# Designing a minibinder for Nocardioides pyridoxamine 5'-phosphate oxidase

Target sequence: MSIPVDVADLEQALADFGAGYLMTIGSGGRVKVVTVEPTVSDGVVVVSGPGKGTIANLAGNANVTLVFPPVLPKGFTLLVDGTAEAAGEDVRIAPSGAVLHRPAMHADGPPPPSSAGEQTDSCGNDCAPVTSTA

Starting binder: DDDYLELLARYVEKYARRNGADISVVLDPDDDSFYFYVKDLDEAKFLIEDVIYLMQELEEEER

All structures and outcomes here are computed predictions, untested by experiment.

## Trial 1

What does mutating the binder with D32V/I52V do?

Prediction: It ranks far worse, so the starting design remains the current lead. In the binder's second helix, I52 touches target Y21 and P69, while the shorter valine reaches only P69. Position 32 grazes target V34 either way. Lost nonpolar contact may contribute, though the mutations are not tested separately.

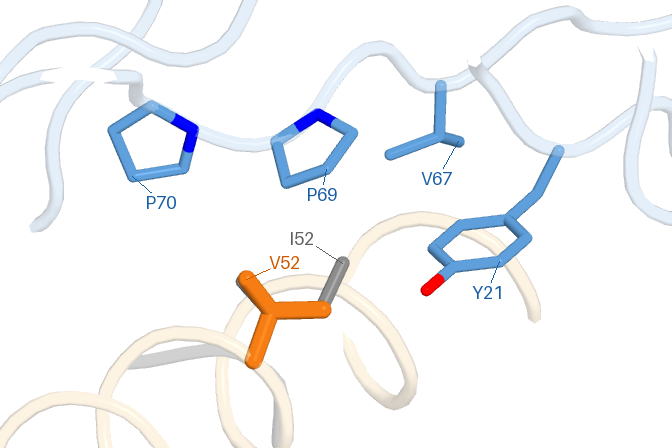
I52V near target Y21 and P69, with the old side chain gray, the new one orange and target residues blue. Only one of the repeated predictions is pictured each time, with dashes for its possible hydrogen bonds; the text follows the consensus of the predictions, so the two can differ.

## Trial 2

How does Y35R/L41I fare?

Prediction: It comes out far behind. Y35, on the binder's second strand, lies against target R30 and K32, so arginine brings like charges together. In the second helix, L41 nestles among target M23, T24, I25, V31, N63 and V64; isoleucine keeps only I25. Both repulsion and poorer fit are plausible causes.

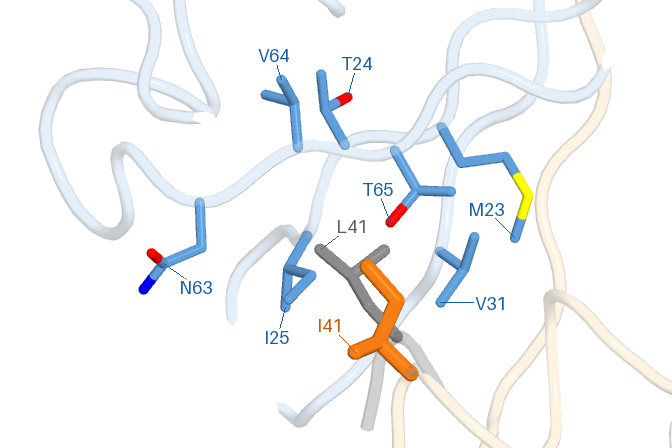
L41I among target M23, I25, V31 and V64.

## Trial 3

What happens with A44I/Q56W?

Prediction: The pair is expected to hurt badly. Isoleucine retains alanine's contacts with target M23 and V31, but binder L41 loses both, suggesting crowding. Farther along the helix, tryptophan trades glutamine's hydrogen bond to the target K74 backbone for contact with P70, L72 and P73.

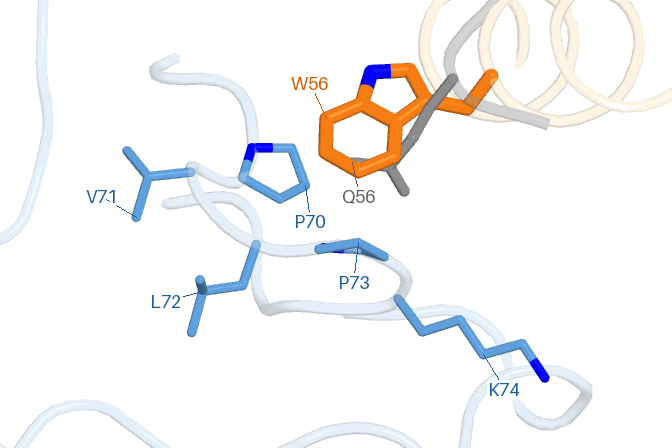
Q56W beside target P70, L72, P73 and K74.

## Trial 4

Where does A44S/K45Q rank?

Prediction: Far worse, and the binder cannot be placed reliably. In the current lead, A44 faces target M23 and V31, while K45 touches target T65 and L79 and forms a salt bridge with D81. Serine adds polarity at a greasy spot and glutamine removes the charge; either could be costly.

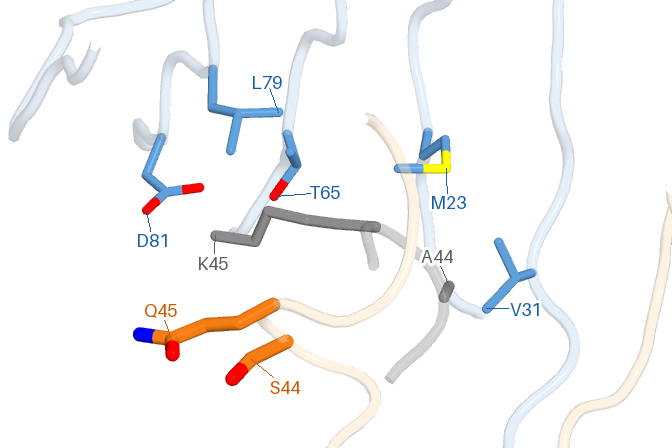
A44S/K45Q laid onto the earlier pose, near target M23, V31 and D81.

## Trial 5

What is the effect of F36L/V38Y?

Prediction: The ranking holds about level, and the current lead stays. Leucine keeps strand residue 36's backbone hydrogen bond to target V31 but loses the side-chain contact. Tyrosine gives up loop residue 38's backbone bond to target G29. New contacts from binder L5 to target V33 and V34 may compensate.

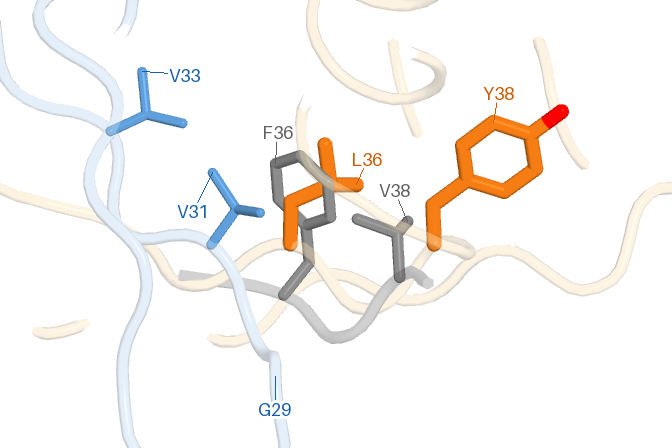
F36L/V38Y alongside target G29, V31 and V33.

## Trial 6

How does D32S/A44I compare?

Prediction: It falls far behind, with no dependable placement on the target. Binder D32 only brushes target V34, whereas A44 sits against target M23 and V31. Both variants containing A44I do poorly, hinting at limited room there, although each also changes another position.

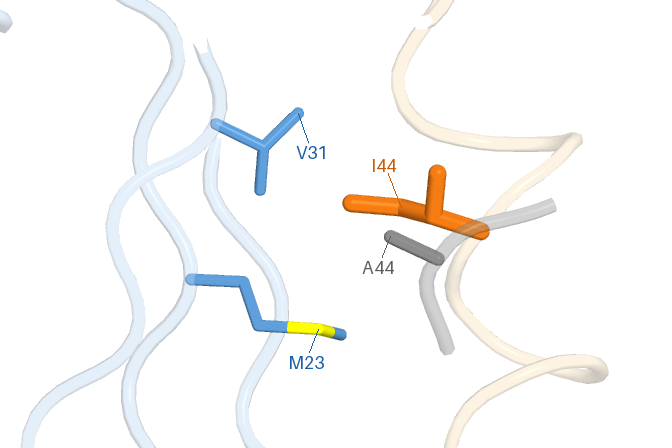
A44I next to target M23 and V31.

## Trial 7

What does D1S/E49D do?

Prediction: It comes out ahead, and both mutations enter the current lead. Position 1 has no lasting target contact before or after. In the second helix, E49 hydrogen-bonds to target T77 and H101; the shorter aspartate keeps only H101. Binder I48 gains target V67, and binder L5 gains target V34. The helix may settle more comfortably, but neither mutation can be credited alone.

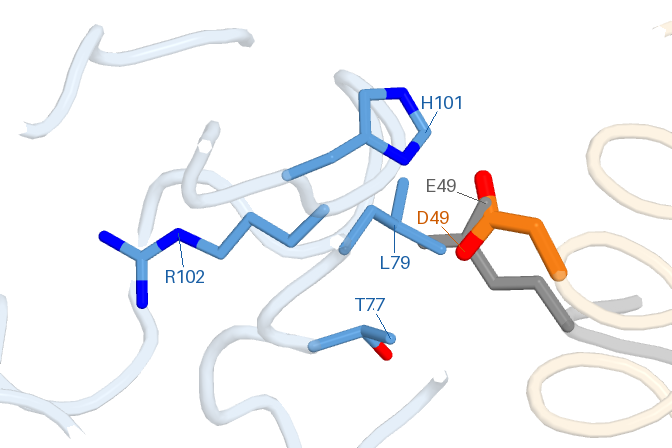
E49D near target T77 and H101.

## Trial 8

How does V38N/K45N fare?

Prediction: It ranks far worse, and its position on the target is uncertain. Binder V38 normally bonds to target G29 through its backbone, and asparagine at 45 cannot supply lysine's salt bridge to target D81. Together with trial 4, this suggests that the charge matters.

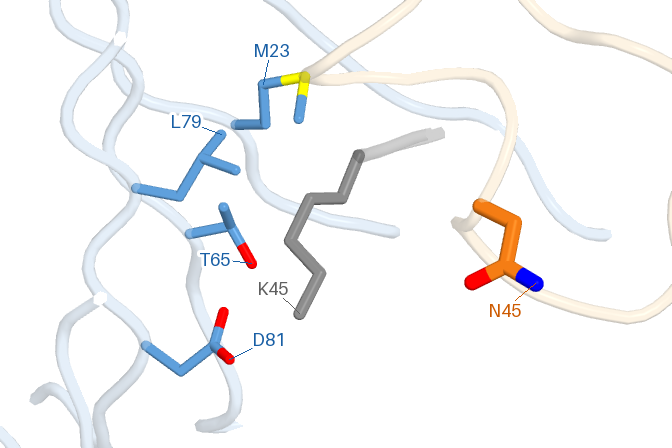
K45N laid onto the earlier pose, near target T65, L79 and D81.

## Trial 9

What follows from L41V/Q56A?

Prediction: A large drop in rank. Valine touches target I25 and G29 but loses leucine's contacts with M23, N63 and V64. Alanine removes binder Q56's contacts around target P70 to K74, which are only faint in the current lead. The underfilled site at 41 seems the likelier cause.

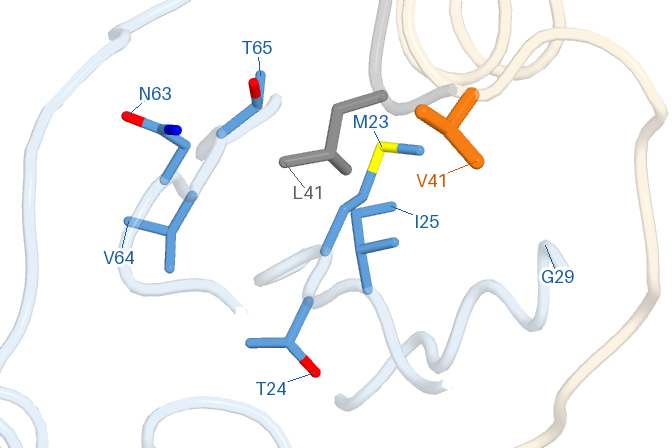
L41V near target M23, I25, G29 and V64.

## Trial 10

Where does Y35W/I48L land?

Prediction: Far behind the current lead. Tryptophan keeps tyrosine's contact with target R30 and adds K32. Leucine at helix position 48 retains target V67 but swaps M23 for Y21. Leaving M23 might matter, but the contacts do not clearly explain so large a loss.

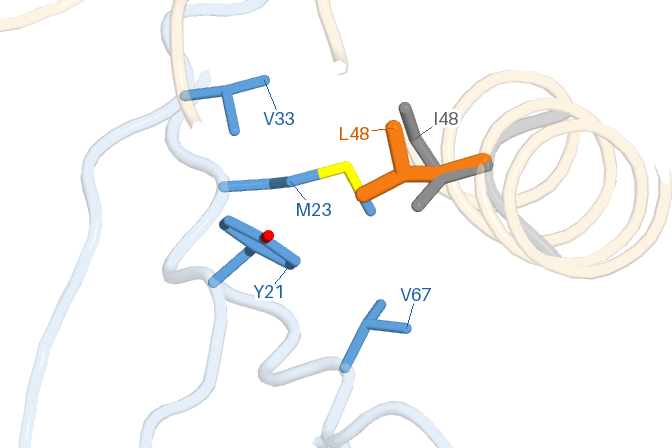
I48L among target Y21, M23 and V67.

## Trial 11

What happens with F36W/L41I?

Prediction: The pair is expected to hurt. Tryptophan preserves the backbone bond to target V31 and extends to V33. Isoleucine holds target M23, I25 and V64, exchanging N63 for T65. It fits more fully than in trial 2, and the contacts leave this decline unexplained.

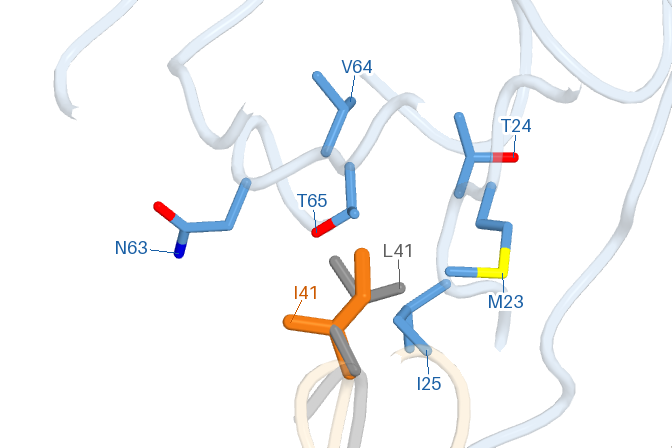
L41I beside target M23, I25, V64 and T65.

## Trial 12

How does Y35M/Q56L compare?

Prediction: It ranks about the same and is not kept. Methionine extends tyrosine's contact with target R30 to V31 and K32. Leucine replaces glutamine's faint contacts by resting against target P70, which binder I52 loses. Both positions appear to tolerate some change.

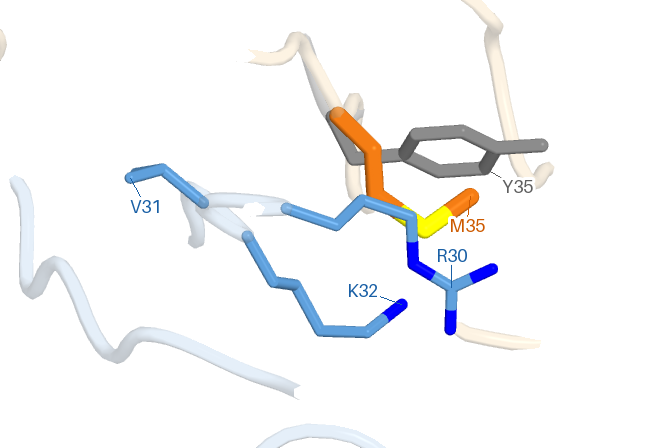
Y35M along target R30, V31 and K32.

## Trial 13

What does D31G/V38A do?

Prediction: It ranks worse. Binder loop residue D31 forms a salt bridge with target K32 and hydrogen-bonds to the backbone of target K52 and G53. Glycine loses all of this, while alanine at 38 keeps the backbone bond to target G29. The missing carboxylate is the more likely explanation.

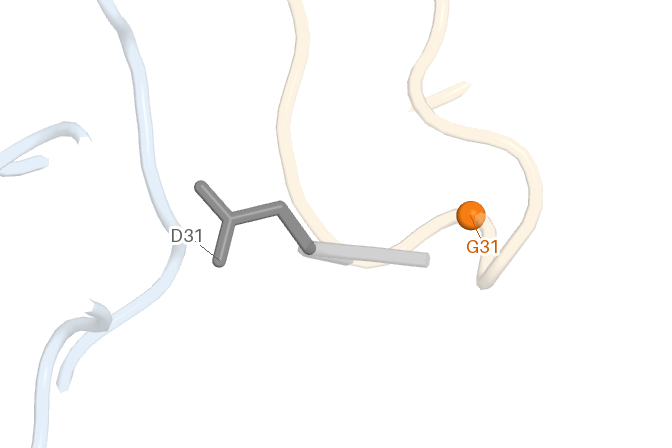
D31G with the old binder laid onto the new pose and no target residue close enough to draw.

## Trial 14

How does L41N/Q56R fare?

Prediction: It comes out far behind. Polar asparagine keeps target I25 but loses leucine's contacts with M23, N63 and V64. Arginine replaces glutamine's light touch with a hydrogen bond to the target P70 backbone, which apparently cannot offset the lost packing.

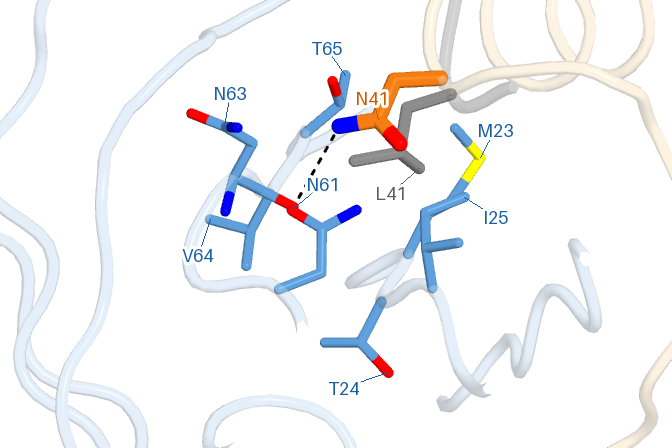
L41N near target M23, I25, N63 and V64.

## Trial 15

What is the effect of F36S/K39I?

Prediction: It is expected to hurt greatly. Serine keeps the backbone bond to target V31 but loses phenylalanine's side-chain contact. Loop position 39 shifts from grazing target I25 to grazing G29 and V31, and binder V38 loses its bond to target G29. Since leucine at 36 is tolerated in trial 5, serine may be too small or polar to support the strand.

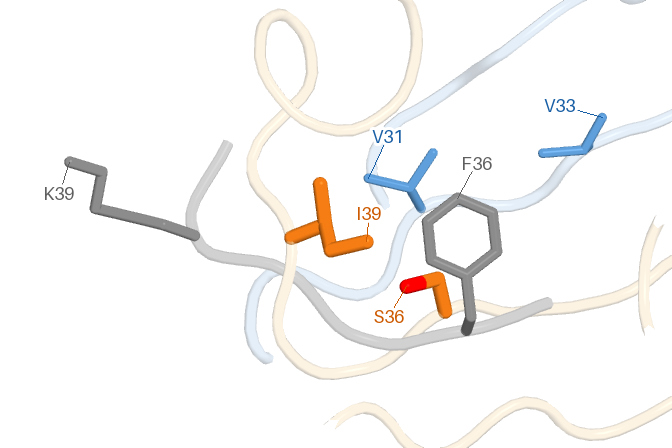
F36S/K39I near target V31 and V33.

## Trial 16

Where does Y4R/Y53A rank?

Prediction: Better, and both mutations join the current lead. Position 4, in the first helix, skims target Y21 either way. In the second helix, Y53 touches target P103 and H106; alanine keeps only P103. Binder Q56 regains its bond to the target K74 backbone, and binder E57 reaches target M105. Removing the ring may let these neighbors approach, though Y4R could also contribute.

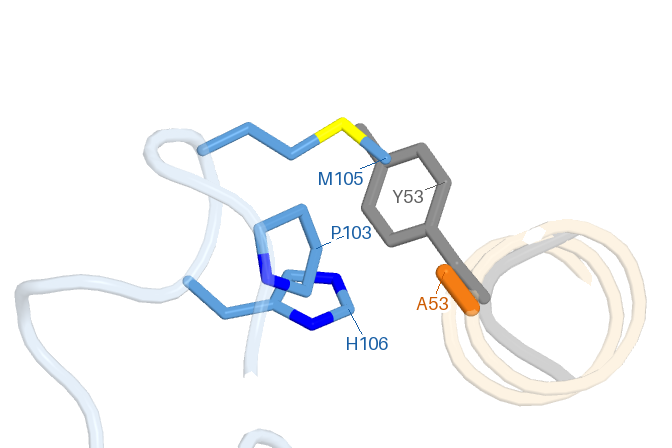
Y53A beside target P103, M105 and H106.

## Trial 17

What happens with A53H/E62A?

Prediction: Essentially no change, so the current lead stands. Histidine keeps alanine's contact with target P103 and adds hydrogen bonds to target T77 and the H101 backbone. However, binder I52 loses target P70, and binder E57 loses target M105, perhaps canceling the gain. Position 62 stays clear of the target.

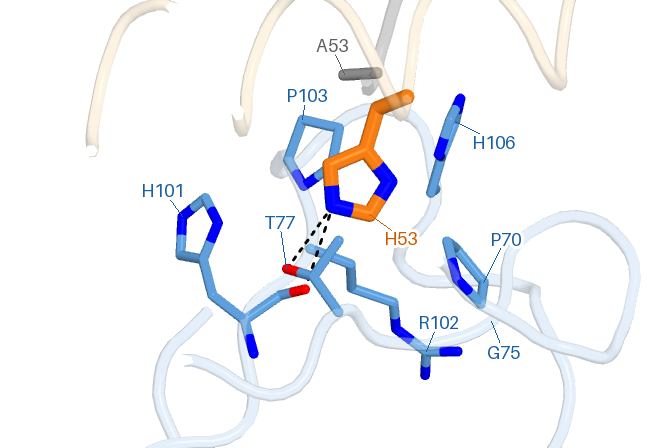
A53H among target T77, H101, R102 and P103.

## Trial 18

How does I48V/A53H compare?

Prediction: It finishes about level and is not kept. Valine retains isoleucine's contact with target M23 but loses V67. Histidine again bonds to target T77 and H101, while binder I52 again loses target P70. Extra hydrogen bonds do not necessarily improve the ranking.

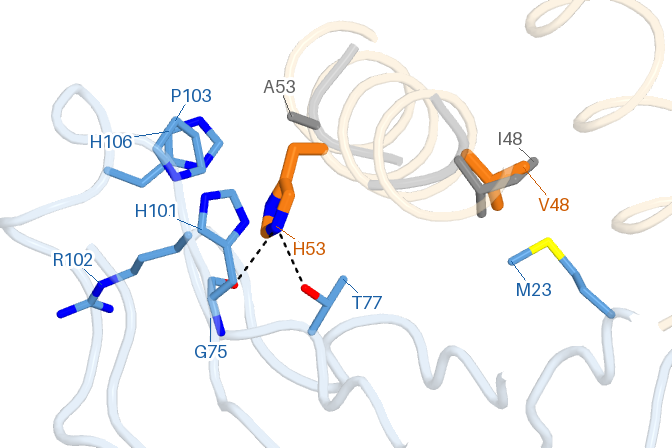
I48V/A53H near target M23, T77, H101 and P103.

## The overall best design

The design from trial 16 carries D1S/Y4R/E49D/Y53A. It ranks far better than the start, and its interface is predicted with confidence.

Final binder: SDDRLELLARYVEKYARRNGADISVVLDPDDDSFYFYVKDLDEAKFLIDDVIALMQELEEEER

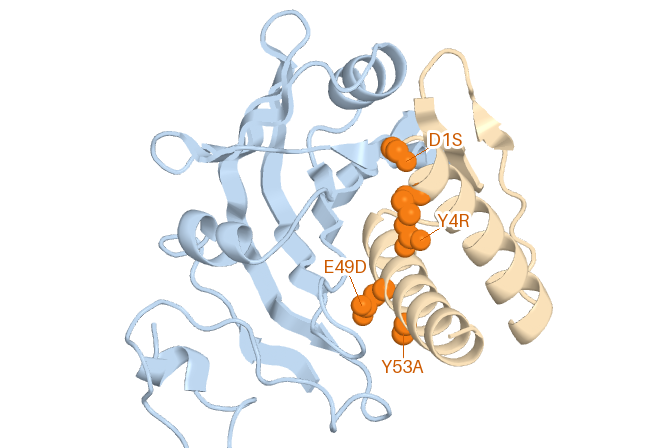
The final complex, with the target pale blue, the binder pale orange and side chains that differ from the start as orange spheres.

## What this target wants from a binder

Because mutations come in pairs, preferences at single positions are inferences. The predictions favor a strand and loop in which binder F34, F36 and V38 make backbone bonds to target V33, V31 and G29. They favor a sizable nonpolar side chain at 36, and acidic binder D28 and D31 beside target K32. Arginine at 35, facing target R30 and K32, is best avoided.

Along the second helix, they favor leucine at 41 against target M23, I25 and V64, a small alanine at 44, and lysine at 45 paired with target D81. Binder I48 covers target M23 and V67, although valine is tolerated, and binder I52 meets target P69 and P70. Every variant that replaces binder L41, A44 or K45 ranks worse, so these are the positions to preserve first.

Near target H101 and P103, the best-ranked design uses short side chains, aspartate at 49 and alanine at 53, with binder Q56 and E57 reaching target K74 and H106. Histidine at 53 adds contacts there without a predicted benefit.